Interviewer: The target is RNA polymerase subunit sigma-70 from a Flavobacteriales bacterium, possibly a single domain of it.

Target sequence: MIDNQSSDEVLVRKLQQSSSKRVQQQVIDLLFSRYSNKMLEYFYYSLNKDKEKSRDFVQDLFLKLLEKPELFDTNRKFKPWLYSVAANMCKNEFRKIGTENKYNEFVSNELKLVDDKPAAEKFIINEALSHLKQEHKIHLILRYKFKMSIREMSEVLQCPEGTVRSRLFYVTKELSKYLKR

Starting minibinder: STLDLMKRLLEQFKVGSPKERKITRPQFIKAVEEVTEAGGLNDEELDSFALLVMAFLAQQKKAAQ

The two are predicted to dock like this:
């Protein structure tokens, strides 16, 4: 039986163990409800505001999970893993959109954010993102919009925690240079 | 302390009326200079620095409408 209060890791374990299409679909629907807006926002930032492609990527992400749930190690945390899969999907696409990152882009407030941040903090983060190159945006997005720990970012970005910290400082210092003039 | 300065400015930004919650440019510059001179930020200081810079950025853009 699917309990909507089960942890993500428990749900994916049920997905791996069940042969019932009904149970599999119920698990996917629940995980989709928890993560679809977050993943849509992540893809939207990463794919240069292409809403339609972002929706396609969200669908592809959850289809991958439904089709090959064993790729997730249920002894690990699901959220960092899900973002790692999303990042790899974008990496394969970055080849095509790399030049468009120079033209900057801005996360629309029209996307629903699942985090319970005060409205002022969400507005501040969105403004900062509009002034950053795509590579720099990802660090601020993961830390301050998606509220990942430094360790979680280290796993998603596949770099040491110290590197995550130095990059966060570097990006912030670059923004401050923009503002000191 | 540098952390105390940053937290005070962030609180000023969050809770004041629109007229009262502005971070002045001298306050911002002083905070950035103190952070740069201090070196070696812990995670709380790093987060406070990032939030301060982003708050000032948003404030400047709102002023431009």
């Amino acid at each position: 039986m699917i309990d909507n209060q089960s942890s993500d890791e428990v749900l994916v374990r049920k997905l791996q163990q069940s042969s019932s299409k009904r149970v599999q679909q119920q698990v996917i629907d629940l995980l989709f409800s928890r993560y679809s807006n977050k993943m849509l926002e992540y893809f939207y930032y990463s794919l240069n505001k292409d809403k339609e492609k972002s929706r396609d990527f969200v669908q592809d992400l959850f289809l991958k999970l439904l089709e090959k749930p064993e790729l997730f190690d249920t002894n690990r945390k699901f959220k960092p893993w899900l973002y790692s899969v999303a990042a790899n999907m974008c990496k394969n696409e970055f080849r095509k959109i790399g030049t468009e990152n120079k033209y900057n882009e801005f996360v629309s407030n029209e996307l629903k954010l699942v985090d319970d941040k005060p409205a002022a903090e969400k507005f501040i983060i969105n403004e900062a993102l509009s002034h950053l190159k795509q590579e720099h945006k990802i660090h601020l997005i993961l830390r301050y919009k998606f509220k990942m720990s430094i360790r979680e970012m280290s796993e998603v970005l596949q770099c040491p925690e110290g590197t995550v910290r130095s990059r966060l400082f570097y990006v912030t210092k670059e923004l401050s240079k923009y503002l000191k003039r | 302390s540098t952390l105390d300065l940053m937290k005070r400015l962030l609180e000023q930004f969050k809770v004041g009326s629109p007229k009262e919650r502005k971070i002045t440019r001298p306050q911002f510059i002083k905070a950035v200079e103190e952070v740069t001179e201090a070196g070696g930020l812990n995670d709380e200081e790093l987060d406070s620095f990032a939030l301060l810079v982003m708050a000032f950025l948003a404030q400047q853009k709102k002023a431009a409408q």

Designer: All structures and binding effects here are computed estimates that only experiments could confirm.

Interviewer: The first step pairs T36L in the binder's helix 2 with A55S in helix 3. Thr36 has no steady target contact, and Ala55 grazes the target's Ile124. Do these replacements weaken binding?

Designer: No, they are predicted to strengthen it, so this becomes the reference, the design to beat. Leu36 rests against the target's Phe169 and Lys173, while Ser55 still only grazes Ile124. Leucine's longer nonpolar reach may explain the gain, though neither replacement is tried alone.

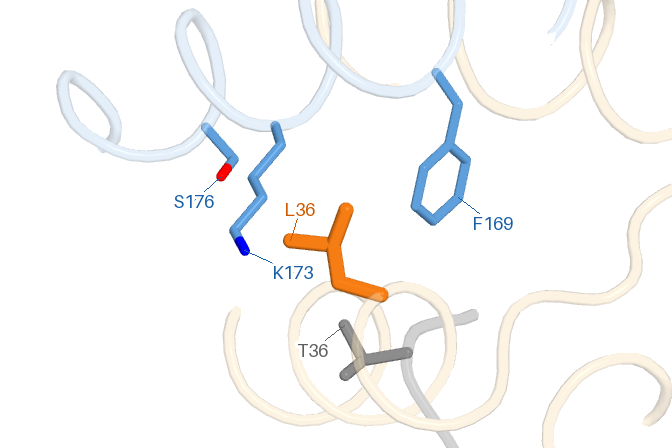
T36L near the target's Phe169, Lys173 and Ser176, with the old side chain gray, the new one orange and target residues blue. Throughout, dashed lines are the polar contacts of just the one model drawn; the text follows the consensus of the predictions, so the two can differ.

Interviewer: Glu44, in helix 3, makes no lasting contact with the target. Is binding diminished in the E44S variant?

Designer: No, predicted binding is about the same, and the reference stays. Ser44 is also out of contact, which probably explains why the lost charge matters little.

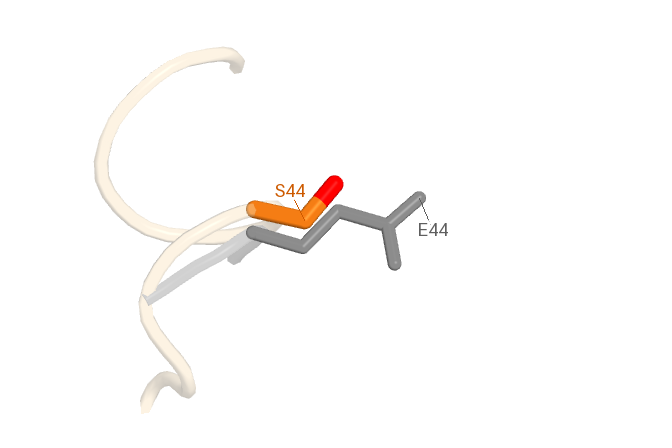
E44S, with no target residue close enough to draw.

Interviewer: Ala31, in helix 2, is off the interface. Gln60, in helix 3, hydrogen-bonds to the target's backbone at Tyr178 and Lys180 and leans on Leu179 and Lys180. What happens with A31Q and Q60M?

Designer: Predicted binding deteriorates sharply, so neither is kept. Gln31 stays clear of the target, and Met60 retains only the Leu179 contact. The lost hydrogen bonds could be responsible, or glutamine could disturb the binder's fold; this step cannot separate them.

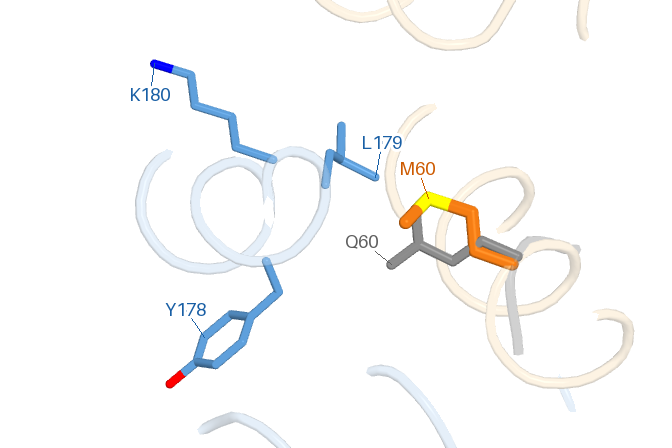
Q60M beside the target's Tyr178, Leu179 and Lys180.

Interviewer: The binder's Glu33, in helix 2, forms a salt bridge with the target's Arg181. Would you estimate that E33Q improves, impairs or maintains binding?

Designer: It likely impairs binding, and Glu33 stays. Gln33 finds no steady partner. Glutamine is similar in size but neutral, so negative charge seems useful beside the target's basic tail.

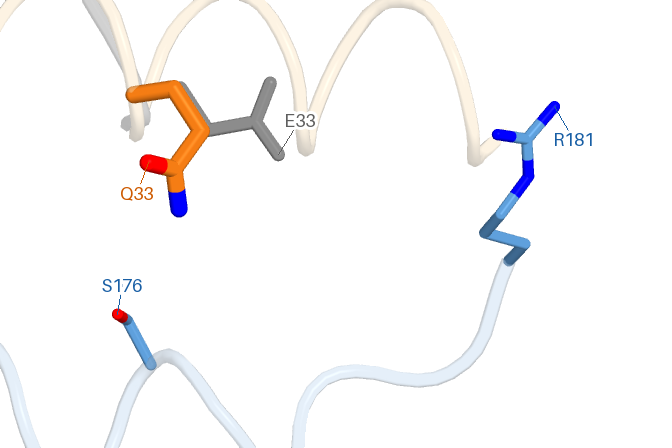
E33Q with the target's Ser176 and Arg181.

Interviewer: In helix 3, Ser48 has no steady target contact and Ala50 sits against the target's Tyr144. Rank S48T plus A50V against the reference: which binds more strongly?

Designer: The variant appears stronger in the predictions and becomes the reference. Thr48 stays off the target, and Val50 still meets Tyr144. Valine may fill the space by that ring better, but the credit belongs to the pair.

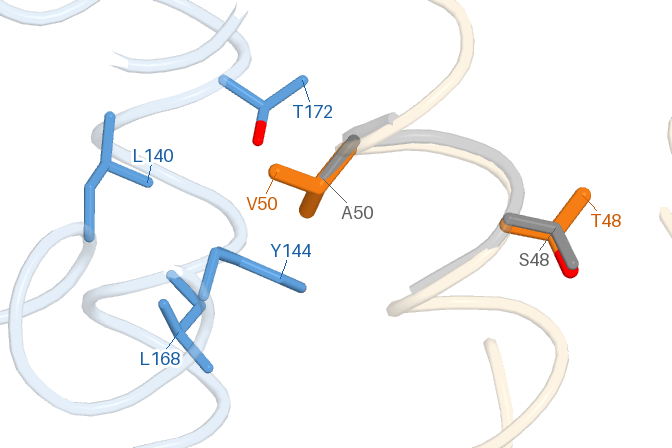
A50V and S48T with the target's Leu140, Tyr144, Leu168 and Thr172.

Interviewer: Gln60 still has its hydrogen bonds and packing along the target's Tyr178 to Lys180. Does Q60M alone weaken binding?

Designer: No, it strengthens predicted binding and is carried forward. Met60 lies against Leu179, while the binder's Ile29 and Glu33 engage the target's Lys180. Nonpolar packing and this rearrangement seem to outweigh the lost hydrogen bonds. That casts suspicion on A31Q for the earlier drop, although the reference has changed since.

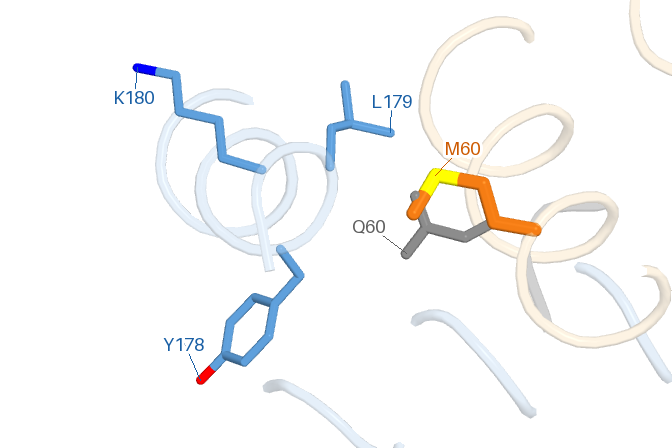
Q60M and the target's Tyr178, Leu179 and Lys180.

Interviewer: Arg25, in helix 2, hydrogen-bonds to the target's backbone at Leu179 and Arg181. Phe56, in helix 3, presses on Leu179. Is binding diminished with R25K and F56A?

Designer: Yes, the model has it diminished, and both are dropped. Lys25 keeps only the bond to Leu179, which Ala56 hardly reaches. Lysine bridges backbone oxygens less readily than arginine, and alanine leaves a gap; either could contribute.

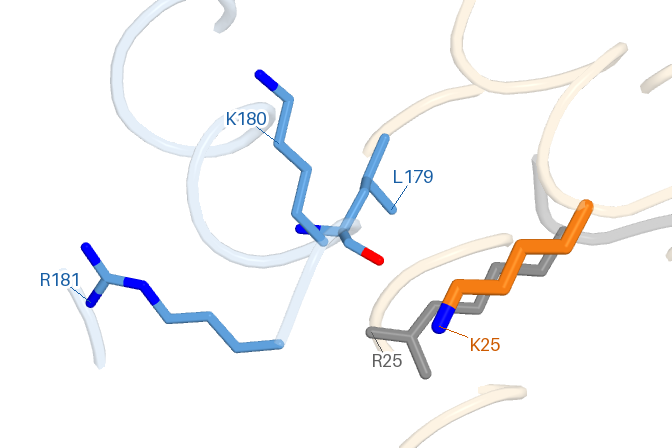
R25K with the target's Leu179, Lys180 and Arg181.

Interviewer: In helix 3, Leu46 nestles against the target's Arg165, Leu168 and Phe169, and Leu51 touches Tyr144. What happens when the binder carries L46A and L51I?

Designer: Expected binding falls steeply, so the reference stands. The model cannot place this binder reliably, leaving no new contacts to read. Alanine may leave a hydrophobic patch uncovered, but isoleucine's different branching could also matter.

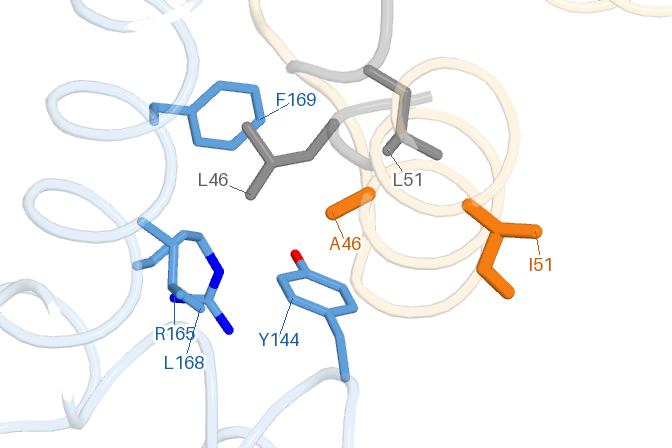
L46A and L51I with the target's Tyr144, Arg165, Leu168 and Phe169.

Interviewer: Leu36, in helix 2, rests on the target's Phe169 and Lys173. What is your estimate for L36M?

Designer: It likely impairs binding, so leucine stays. Met36 touches the same residues, and the contacts explain little, though the binder's Met54 loses the target's Leu140. Perhaps leucine's branched, less flexible shape fits better.

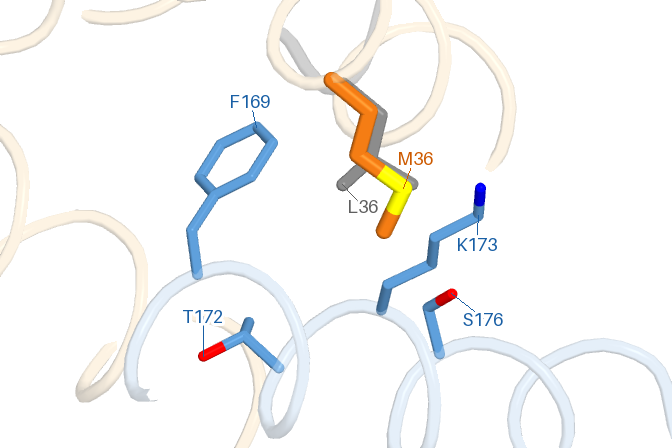
L36M with the target's Phe169, Thr172, Lys173 and Ser176.

Interviewer: Asp43, early in helix 3, lies against the target's Arg165 and forms a salt bridge with it. Which binds more strongly, D43Y or the reference?

Designer: The reference, by a wide predicted margin, so it stays. No dependable binding arrangement emerges for the variant. Tyrosine is bulky and neutral, presumably a poor substitute for a small acid facing arginine.

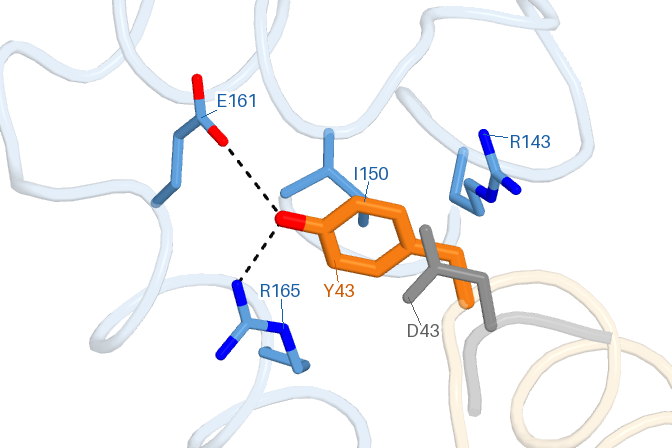
D43Y with the target's Arg143, Ile150, Glu161 and Arg165.

Interviewer: Phe28, in helix 2, contacts the target's Leu179. Does F28L weaken binding?

Designer: Yes, greatly in the prediction, and it is discarded. Leu28 only brushes Leu179. The larger ring may be needed to reach it, and might also brace the binder's helices.

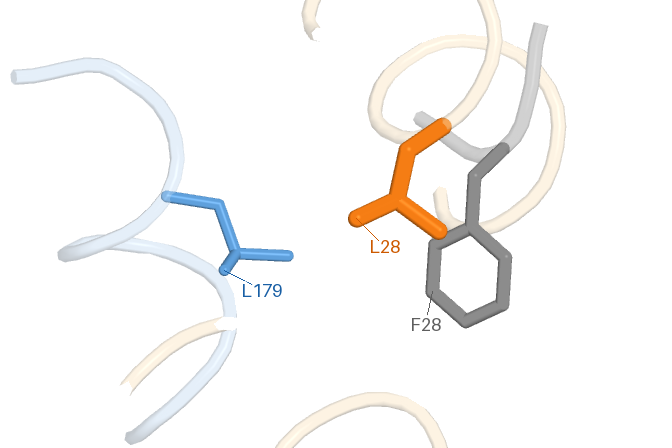
F28L near the target's Leu179, with the old binder laid onto the new pose.

Interviewer: Back to Leu46, against the target's Arg165, Leu168 and Phe169. Is binding diminished in the L46Q variant?

Designer: Yes, computed binding is diminished, and Leu46 remains. Gln46 still touches Phe169 and hydrogen-bonds to the target's Thr172 and Leu168 backbone, but the binder's Leu41 and Phe49 lose Phe169. New hydrogen bonds apparently cannot repay the disrupted hydrophobic cluster.

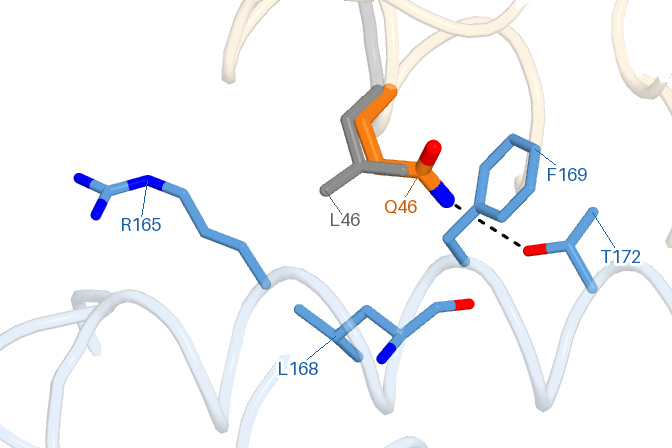
L46Q with the target's Arg165, Leu168, Phe169 and Thr172.

Interviewer: Phe56, in helix 3, presses on the target's Leu179. What happens to binding with F56Y?

Designer: It probably deteriorates, so phenylalanine is kept. Tyr56 makes the same contact, leaving the cause unclear. Its hydroxyl may be unwelcome in nonpolar surroundings.

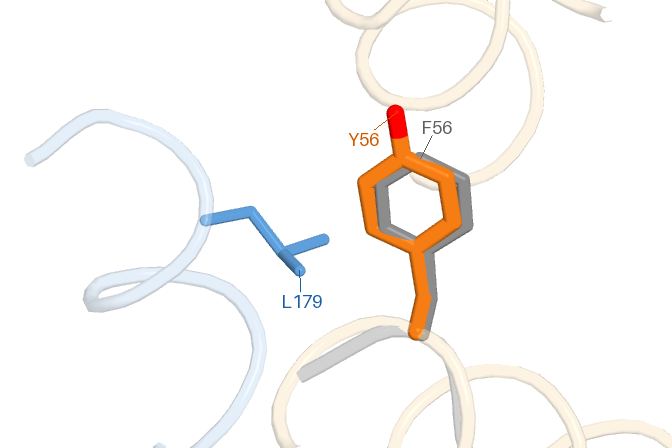
F56Y beside the target's Leu179.

Interviewer: Val50, within helix 3, meets the target's Tyr144. Does V50P improve, impair or maintain binding?

Designer: It likely impairs binding severely and is not kept. Pro50 touches Tyr144 and the target's Thr172, but the binder's Asp47 loses its hydrogen bond to Tyr144, and Asp43 its packing on Arg165. Lacking a backbone amide hydrogen, proline probably distorts the helix.

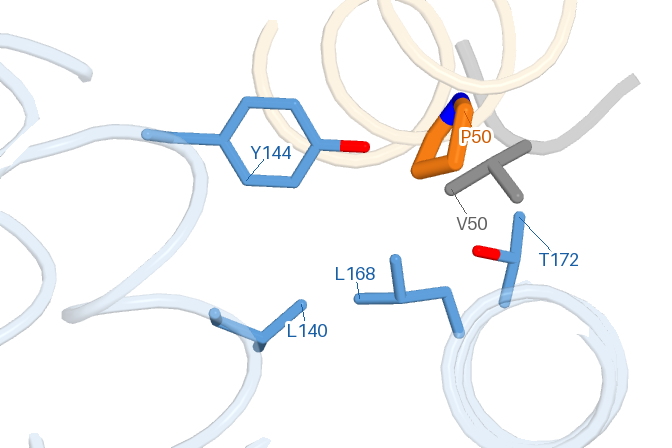
V50P with the target's Leu140, Tyr144, Leu168 and Thr172.

Interviewer: Leu57, in helix 3, sits among the target's His131, Tyr178 and Leu179. How does L57M rank against the reference?

Designer: The reference is predicted to bind far more strongly and is retained. Met57 keeps those neighbors and adds the target's Leu175, so the contacts do not explain the drop. The site may need leucine's shape.

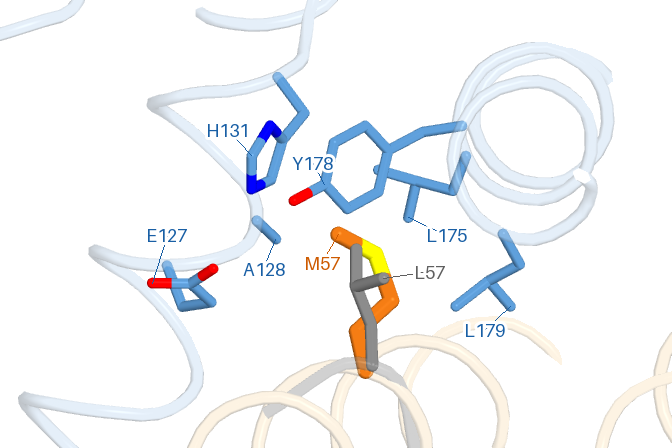
L57M with the target's Glu127, Ala128, His131, Leu175, Tyr178 and Leu179.

Interviewer: Which design is best overall?

Designer: The one carrying T36L, S48T, A50V, A55S and Q60M, predicted to bind far better than the start.

Final sequence: STLDLMKRLLEQFKVGSPKERKITRPQFIKAVEEVLEAGGLNDEELDTFVLLVMSFLAQMKKAAQ

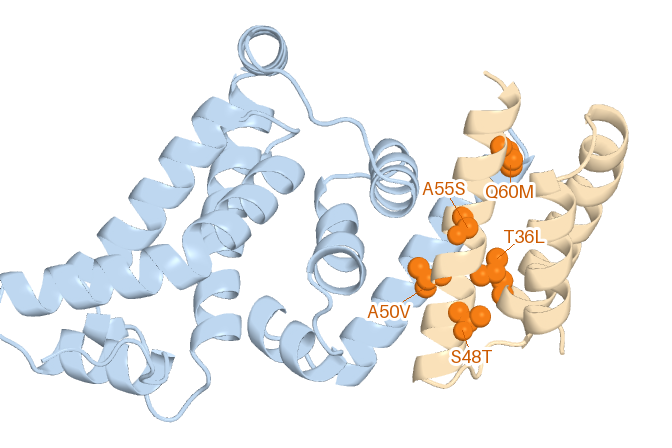
The final complex, with the target pale blue, the binder pale orange and side chains that differ from the start as orange spheres.

Interviewer: What does this target want from a binder?

Designer: The predictions favor well-fitted nonpolar side chains, mostly along the binder's helix 3. Leu36 and Leu46 cover the target's Phe169, and Val50, introduced together with Thr48, meets its Tyr144. The binder's Phe28, Phe56, Leu57 and Met60 gather around the target's Leu179.

They also favor acids facing the target's basic residues: Asp43 at Arg165 and Glu33 at the Lys180–Arg181 tail. The binder's Asp47 pairs with the target's Arg143, but is never varied.

They disfavor neutralizing Glu33 or Asp43, adding polarity at binder positions 46 or 56, shrinking Phe28, putting proline at 50, and swapping leucine for methionine at 36 or 57.